# Minibinder designs against Devosia RlpA

The target was the endolytic peptidoglycan transglycosylase RlpA from Devosia.

Target sequence: MTKKAVLAAASVAALLLSSSAAYAQCGGASWYGPGFNGKVAASGEVFNQDAMTAAHRTLPFGTKVEVTDQNTGKTVEVTINDRGPFHGKRIIDLSKGAAAALGFQNRGVTSVCIAEK

Starting binder sequence: DEVEAEIEKILRRLIKASDDPDVSNKKMKKEMYSAINQIFIIMAENDASAKTAMFVFSIFKSLLKKRNLENSSIMQALQNLERKYKEDLKNQ

In silico complex, binder last:
């Protein structure tokens, strides 16, 4: 193998290893729904509080994320279709349905890690 | 400063499109959704002030009113985003 071919193979292997790493963001989560249900979200989609969706500050609309409750280990999948939370240390606001499925709806807040699928 | 310049560049492009009679309202709505998303990502990544955010909301509303789009789904999206933003401020 030429020196250039060896370097190219090593570079591809390094990129493949990097791309296989799980990316996680951890922080606070809340949920929303009352007052927004049936209204247009930042994506231009109609917000359905019972669908498995979430608001995130920067992830592209349509991104699917796995949300893991740090206290219970429970996991749900949501699709990003809105923007926020805008202030404080929360990283994601779940739909009512997603919060119910994750089991923290009555508490109002929880700690999560999210990972893009 | 660099952040404000990037936001200003996007707003100036949008204002120019809004003033152009050859730009259809269909194209204008698409440009508005794109600009909203771009500017709010920039503001979120750089912890932009509430003053900057309120100015941005006011500019978008003005442009929609100028194009007779105050009753459109994009105006609804903008108003709901602003309400969500303000509710987050209240709960700090």
């Amino acid at each position: 193998m030429t020196k250039k071919a060896v370097l190219a193979a090593a570079s591809v292997a390094a990129l493949l290893l990097s791309s296989s790493a799980a990316y996680a963001q951890c922080g606070g989560a809340s949920w929303y729904g009352p007052g927004f249900n049936g209204k247009v979200a930042a994506s231009g989609e109609v917000f359905n509080q019972d669908a498995m969706t979430a608001a995130h500050r920067t992830l592209p609309f349509g991104t699917k994320v796995e949300v893991t409750d740090q206290n219970t280990g429970k996991t749900v999948e949501v699709t990003i279709n809105d923007r926020g939370p805008f202030h404080g240390k929360r990283i994601i606001d779940l739909s009512k349905g997603a919060a119910a499925a994750l089991g923290f709806q009555n508490r109002g807040v929880t700690s999560v890690c999210i990972a893009e699928k | 400063d660099e952040v404000e310049a990037e936001i200003e560049k996007i707003l100036r492009r949008l204002i120019k499109a809004s003033d152009d009679p050859d730009v259809s309202n269909k194209k204008m709505k698409k440009e508005m959704y794109s600009a909203i998303n771009q500017i709010f990502i920039i503001m979120a990544e750089n912890d932009a002030s509430a003053k900057t955010a309120m100015f941005v909301f006011s500019i978008f509303k003005s442009l929609l009113k100028k194009r007779n789009l105050e009753n459109s789904s994009i105006m609804q999206a903008l108003q709901n985003l602003e309400r969500k933003y303000k509710e987050d401020l209240k709960n700090q």

All structures, and all judgments of whether binding rose, fell or held, were computed rather than measured.

## Asn37→Trp, Ala77→Phe and Leu81→Ala

In the starting binder, the first incumbent, Asn37 on helix 2 hydrogen-bonded to target Arg83. On helix 4, Ala77 lay against target Val40, and Leu81 against target Ala42 and Phe86. This design ranked far worse and had no reliable placement on the target. Crowding by two new rings or the lost leucine contacts could have been responsible.

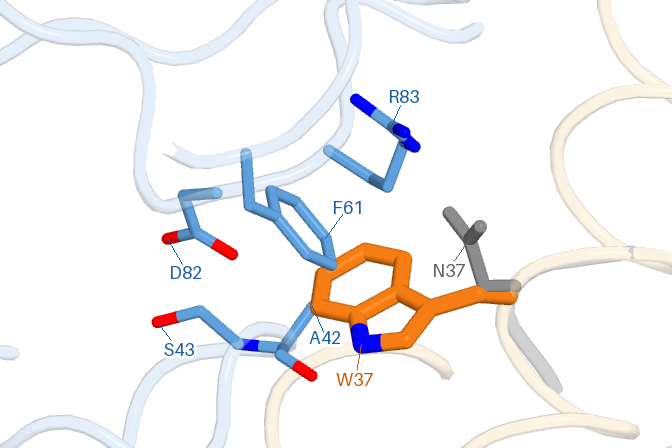
Asn37→Trp is laid onto the earlier pose near target Phe61, Asp82 and Arg83, with the old side chain gray, the new one orange and target residues blue. The close-ups each come from a single predicted structure, whose polar contacts are dashed; some don't hold up in repeat predictions, and the text doesn't count them.

## Asn37→Asp

This replacement put a negative charge on the binder's hydrogen-bond partner for target Arg83. It was predicted to be harmless, but no better, and was not kept. Asp37 formed a salt bridge with that arginine. Meanwhile, binder Ala44 and Asp47 lost their polar links to target Arg57, and binder Leu81 left target Ala42, perhaps cancelling the gain.

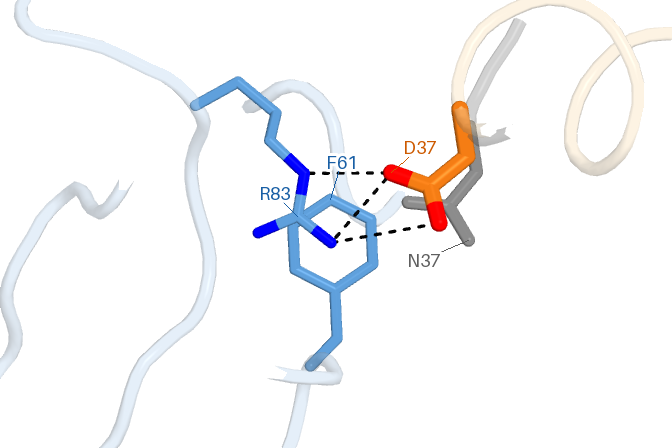
Asn37→Asp is shown with target Phe61 and Arg83.

## Asn37→Ser, Ser73→Thr and Tyr85→His

Binder Asn37 bonded to target Arg83, while on helix 4 Ser73 grazed target Val40 and Tyr85 rested on target Phe86 and His87. Together the replacements were predicted to be very harmful, leaving the binding mode uncertain. Serine may have been too short to reach the arginine, or histidine too small and polar to cover the rings.

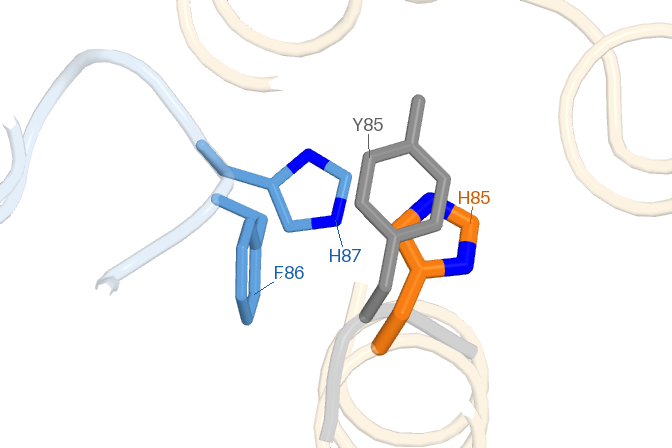
Tyr85→His appears beside target Phe86 and His87.

## Ala77→Lys, Arg83→Tyr and Lys84→Tyr

On binder helix 4, Ala77 touched target Val40, and Arg83 met target Phe36 and the backbone of Gly35. Binder Lys84 lay against target Tyr32, Phe36 and Phe86 and paired with Asp93. The design ranked far worse, with no dependable complex. Tyrosine could not reproduce the lysine's salt bridge, though any of the three changes might have mattered.

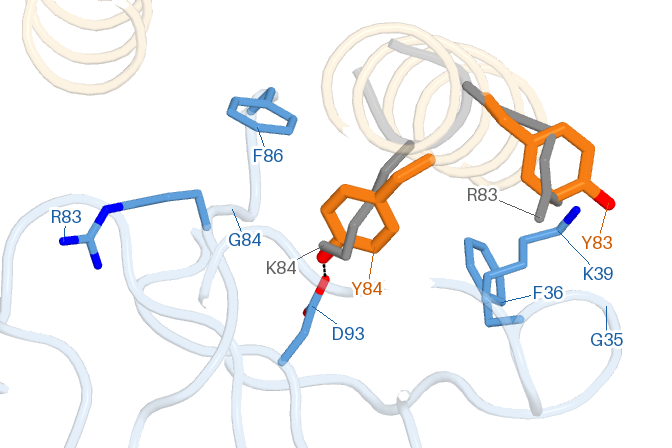
Lys84→Tyr and Arg83→Tyr are drawn with target residues including Gly35, Phe36, Phe86 and Asp93.

## Ala50→Pro, Ile74→Phe and Asn80→Thr

Binder Ala50 on helix 3 and Ile74 on helix 4 had no lasting target contacts. Binder Asn80 touched target Lys39 and hydrogen-bonded to the backbone of Val40. A far worse ranking followed, and the docking was unresolved. Threonine may have missed the backbone bond, or the other replacements may have disturbed the binder's fold.

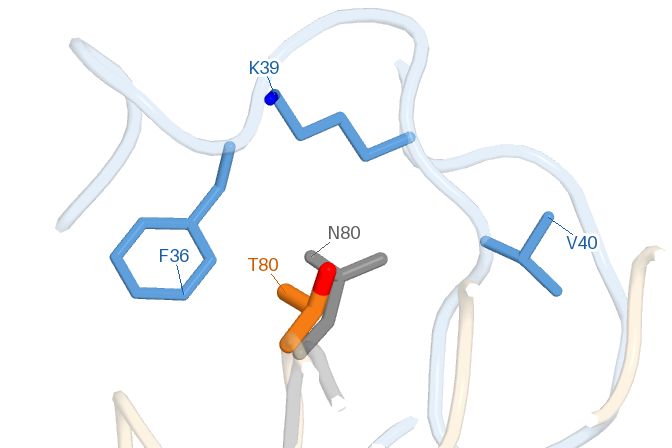
Asn80→Thr is overlaid on the earlier pose by target Phe36, Lys39 and Val40.

## Ile41→Val, Ala44→Ser and Asp88→Tyr

On binder helix 2, Ile41 contacted target Thr58 and Ala44 contacted target Arg57. Asp88 on helix 4 lay against target Phe86 and His87, bonded to the Phe86 backbone and paired with Arg90, though it was also near the like-charged Asp93. The combination was predicted to be strongly harmful, and no trustworthy pose emerged. Losing the charge at 88 was one plausible cause.

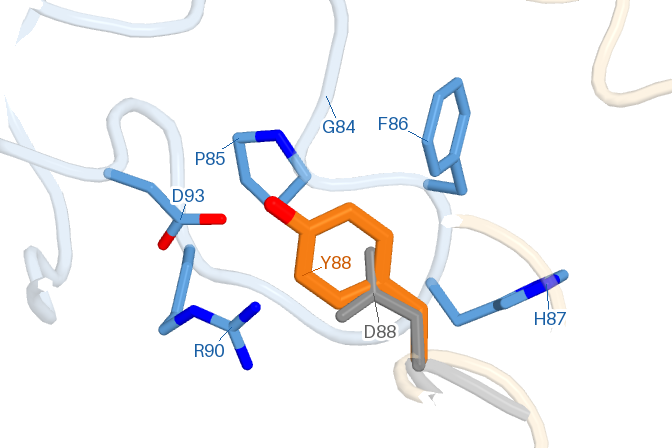
Asp88→Tyr is superimposed on the earlier pose near target Phe86, His87, Arg90 and Asp93.

## Tyr33→Phe

Binder Tyr33, on helix 2, sat against target Gly44, and the replacement removed only its hydroxyl. The design ranked far better and became the incumbent. Phe33 covered target Ala42 and Ser43 as well as Gly44. Binder Ile41 also gained contact with target Arg83, and binder Arg83 packed against target Gly35. Without a polar tip to accommodate, the ring probably settled more closely onto this patch of small residues.

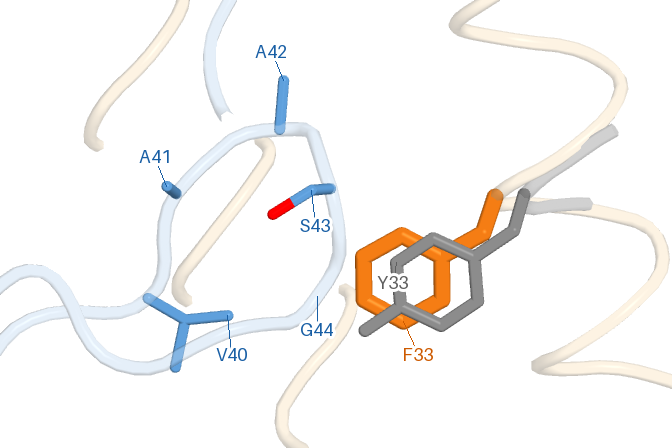
Tyr33→Phe is shown against the target stretch from Val40 to Gly44.

## Phe33→Met, Ile41→Asn and Leu81→Val

Binder Phe33 covered target Ala42 through Gly44, Ile41 touched target Thr58 and Arg83, and Leu81 met target Ala42 and Phe86. Against the incumbent, this design ranked far worse and could not be placed with confidence. Giving up a flat ring, adding polarity and shortening a leucine may together have eroded the nonpolar packing.

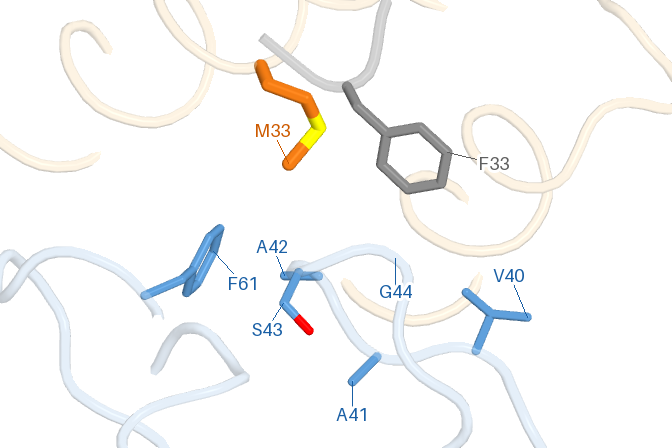
Phe33→Met appears with target Val40 through Gly44 and Phe61.

## Asn37→Asp, Met75→Gly and Lys84→Arg

In the incumbent, Asn37 touched target Phe61 and bonded to target Arg83, while Met75 on helix 4 had no steady target partner. Binder Lys84 lay among target Tyr32, Phe36 and Phe86 and paired with Asp93. The set was predicted to be very helpful, and all three replacements entered the new incumbent.

Asp37 kept the Phe61 contact and made a salt bridge to target Arg83. Binder Arg84 retained the aromatic neighbours, paired with target Asp82 instead, and hydrogen-bonded to the backbone of target Arg83. Gly75 made no steady contact. Arginine's broad, flat head, with several hydrogen-bond donors, plausibly suited this aromatic and acidic site. No replacement could take sole credit, however, and Asp37 had been neutral only in an earlier background.

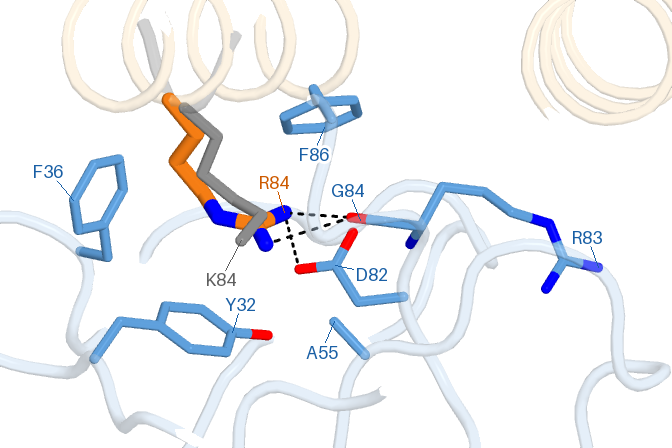
Lys84→Arg is drawn among target residues including Tyr32, Phe36, Asp82, Arg83 and Phe86.

## Ile41→Ser, Ala77→Ser and Arg83→Asn

Binder Ile41 met target Thr58 and Arg83, Ala77 met target Val40, and the binder's own Arg83 reached target Gly35 and Phe36. These replacements ranked far worse, without a credible docked structure. Small polar side chains may have been poor substitutes for two nonpolar contacts and a long arginine.

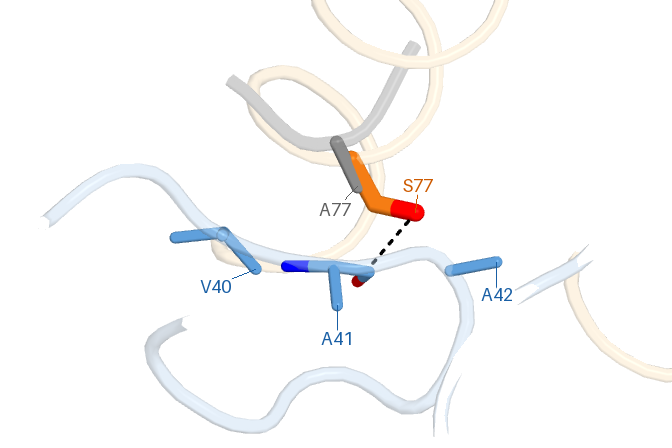
Ala77→Ser is shown beside target Val40, Ala41 and Ala42.

## Asp88→Thr

The incumbent's Asp88 hydrogen-bonded to the backbone of target Phe86 and His87 and formed a salt bridge with Arg90. Threonine was predicted to be harmful and was dropped. It still packed against Phe86 and His87 but lost all those polar links. Although binder Arg84 gained a salt bridge to target Asp93, the result suggested that this loop favored a carboxylate over packing alone.

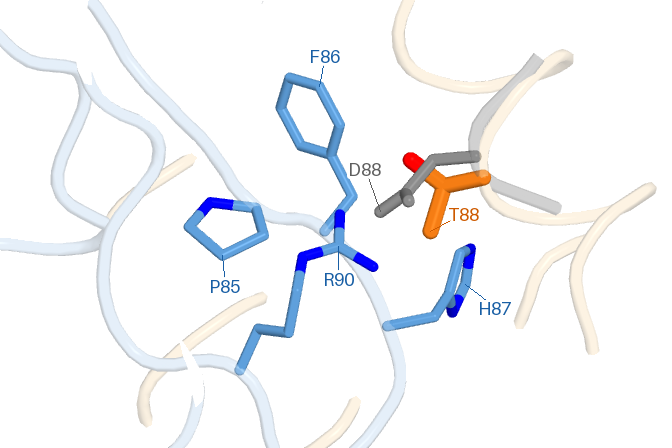
Asp88→Thr appears with target Pro85, Phe86, His87 and Arg90.

## Ser73→Pro, Arg83→Lys and Asp88→Asn

Binder Ser73 skimmed target Val40, Arg83 engaged target Gly35 and Phe36, and Asp88 held target Phe86, His87 and Arg90. The design ranked worse than the incumbent. Pro73 still only brushed Val40, Lys83 kept just Phe36, and Asn88 kept only its packing and backbone bond with Phe86. Binder Arg84 again paired with target Asp93. The lost polar links offered a likely explanation, though proline could also have strained helix 4.

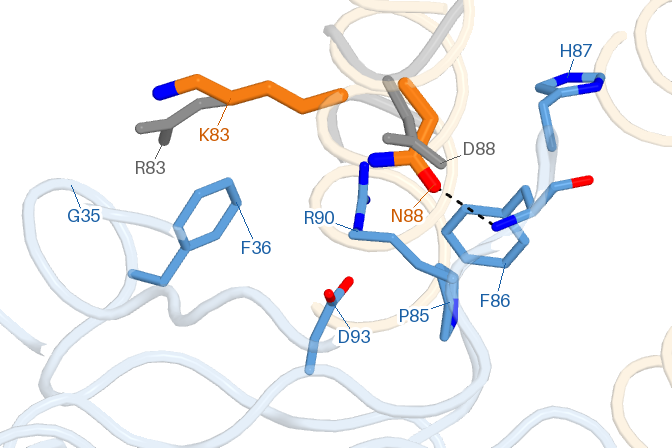
Asp88→Asn and Arg83→Lys are drawn with target residues including Gly35, Phe36, Phe86, His87 and Arg90.

## Phe40→Trp, Arg84→Trp and Gln92→Asn

Binder Phe40 on helix 2 leaned on target Phe86, and the terminal Gln92 touched target His87. Binder Arg84 joined target Asp82, the Arg83 backbone and the nearby aromatic rings. The prediction was of great harm, with no settled pose. Two tryptophans may have overfilled the space around Phe86, and the charge at 84 was gone.

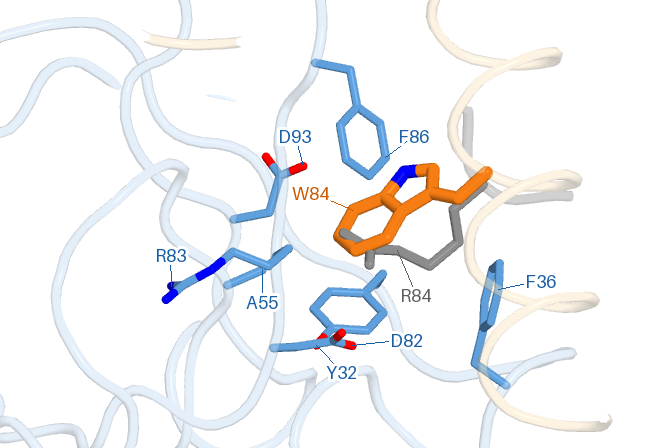
Arg84→Trp is shown among target residues including Tyr32, Phe36, Asp82 and Phe86.

## Glu87→Tyr

Glu87 on binder helix 4 made only glancing contact with target Phe36. The design ranked about level with the incumbent, which stayed. Tyr87 found no steady partner, suggesting a peripheral position. Elsewhere, binder Ser73 packed against target Val40 and binder Arg84 paired with target Asp93, but binder Arg83 approached the like-charged target Lys39.

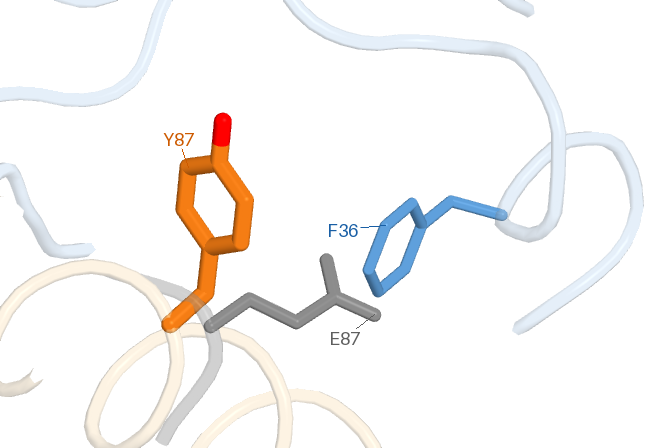
Glu87→Tyr appears with target Phe36.

## Arg84→Gln, Asp88→Asn and Leu89→Lys

Binder Arg84 and Asp88 formed salt bridges with target Asp82 and Arg90, respectively, and binder Leu89 rested on target His87. This design ranked far worse, and its position on the target was indeterminate. Neutralizing both charges probably contributed, although the new lysine could have too.

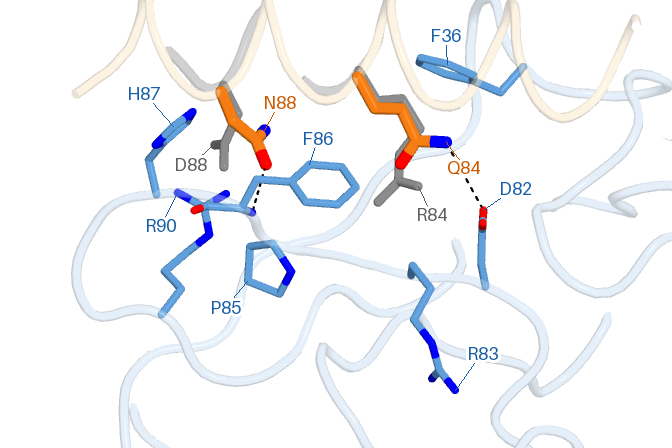
Arg84→Gln and Asp88→Asn are shown with target residues including Asp82, Phe86, His87 and Arg90.

## Lys16→Glu

Lys16 on binder helix 1 had no persistent contact with the target. Reversing its charge was predicted to be harmless but brought no gain, so it was not retained. Glu16 likewise stayed clear of the target, the likely reason it mattered little, although binder Asn80 lost a contact with target Phe36.

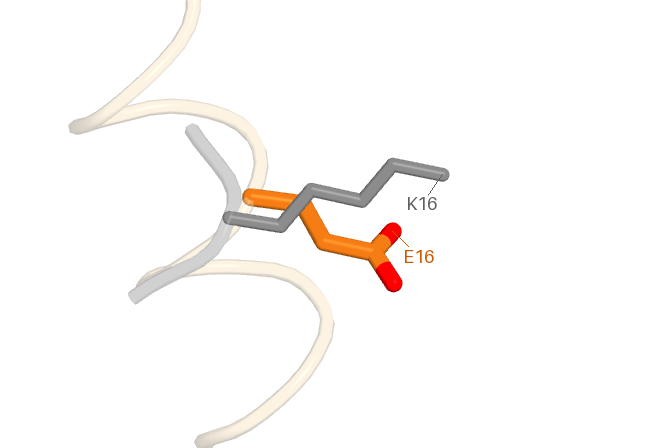
Lys16→Glu is shown with no target residue close enough to draw.

## Glu45→Arg

Glu45 on binder helix 2 just brushed target Thr58. The ranking was essentially unchanged, and the incumbent remained. Arg45 touched Thr58 equally lightly, so charge seemed unimportant at this edge.

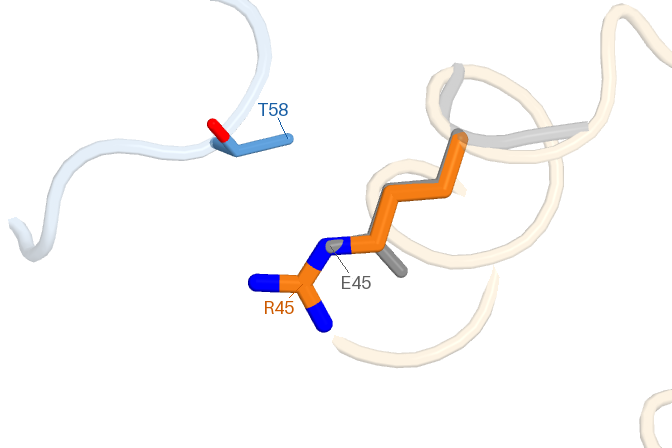
Glu45→Arg is drawn beside target Thr58.

## Leu81→Gln

Binder Leu81 packed between target Ala42 and Phe86. With glutamine there, the design ranked worse and was set aside. Gln81 kept Phe86 but lost Ala42. Binder Phe33 also left Ala42, and binder Ile41 left target Arg83, while binder Arg84 gained a salt bridge to target Asp93. A polar amide in this nonpolar spot probably loosened the packing of both helices.

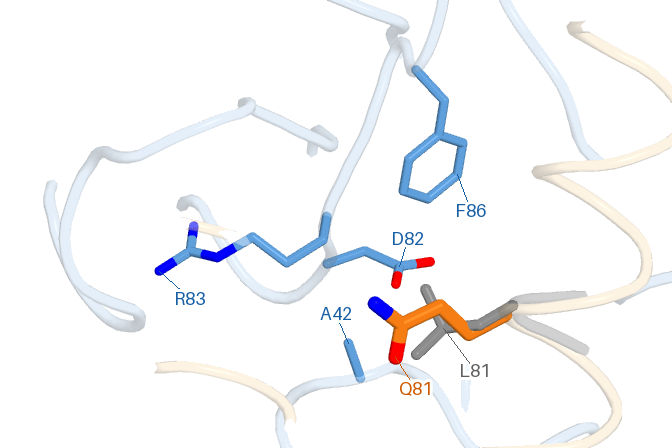
Leu81→Gln appears with target Ala42, Asp82, Arg83 and Phe86.

## The final design and what the target favored

The best design carried Tyr33→Phe, Asn37→Asp, Met75→Gly and Lys84→Arg. It ranked far better than the start, with a confidently predicted interface.

Final binder sequence: DEVEAEIEKILRRLIKASDDPDVSNKKMKKEMFSAIDQIFIIMAENDASAKTAMFVFSIFKSLLKKRNLENSSIGQALQNLERRYKEDLKNQ

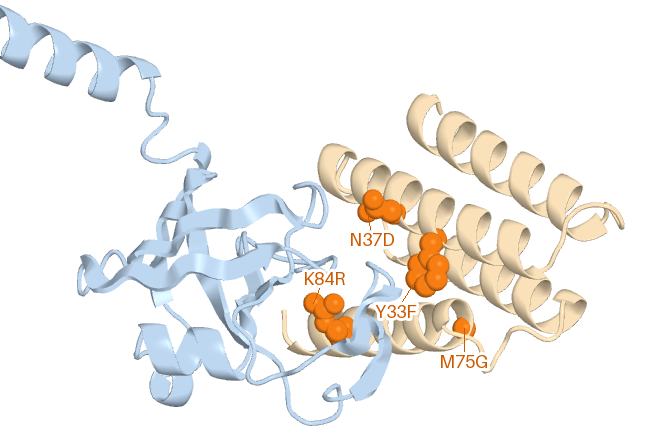
The final complex has the target in pale blue, the binder in pale orange and the side chains that differ from the start as orange spheres.

Binder helices 2 and 4 carried the interface. Single replacements gave the clearest evidence: the predictions favored phenylalanine over tyrosine at 33 against target Ala42 through Gly44, nonpolar leucine at 81 between target Ala42 and Phe86, and aspartate at 88 for target Arg90 and the neighbouring backbone. Binder Arg84 facing target Asp82, and binder Asp37 facing target Arg83, were favored only as a group with Gly75.

Support for other positions came from contacts and combined replacements. Binder Phe40, Tyr85 and Leu89 supplied bulky packing on target Phe86 or His87, Ile41 covered target Thr58 and Arg83, and small Ala77 fitted against target Val40. Binder Asn80 and Arg83 supplied hydrogen bonds to the target backbone.

The predictions argued against making position 81 polar, removing the charge at 88, or making several drastic changes to contacting side chains at once. The replacements at peripheral binder positions 16, 45 and 87 were predicted to be harmless but offered no advantage.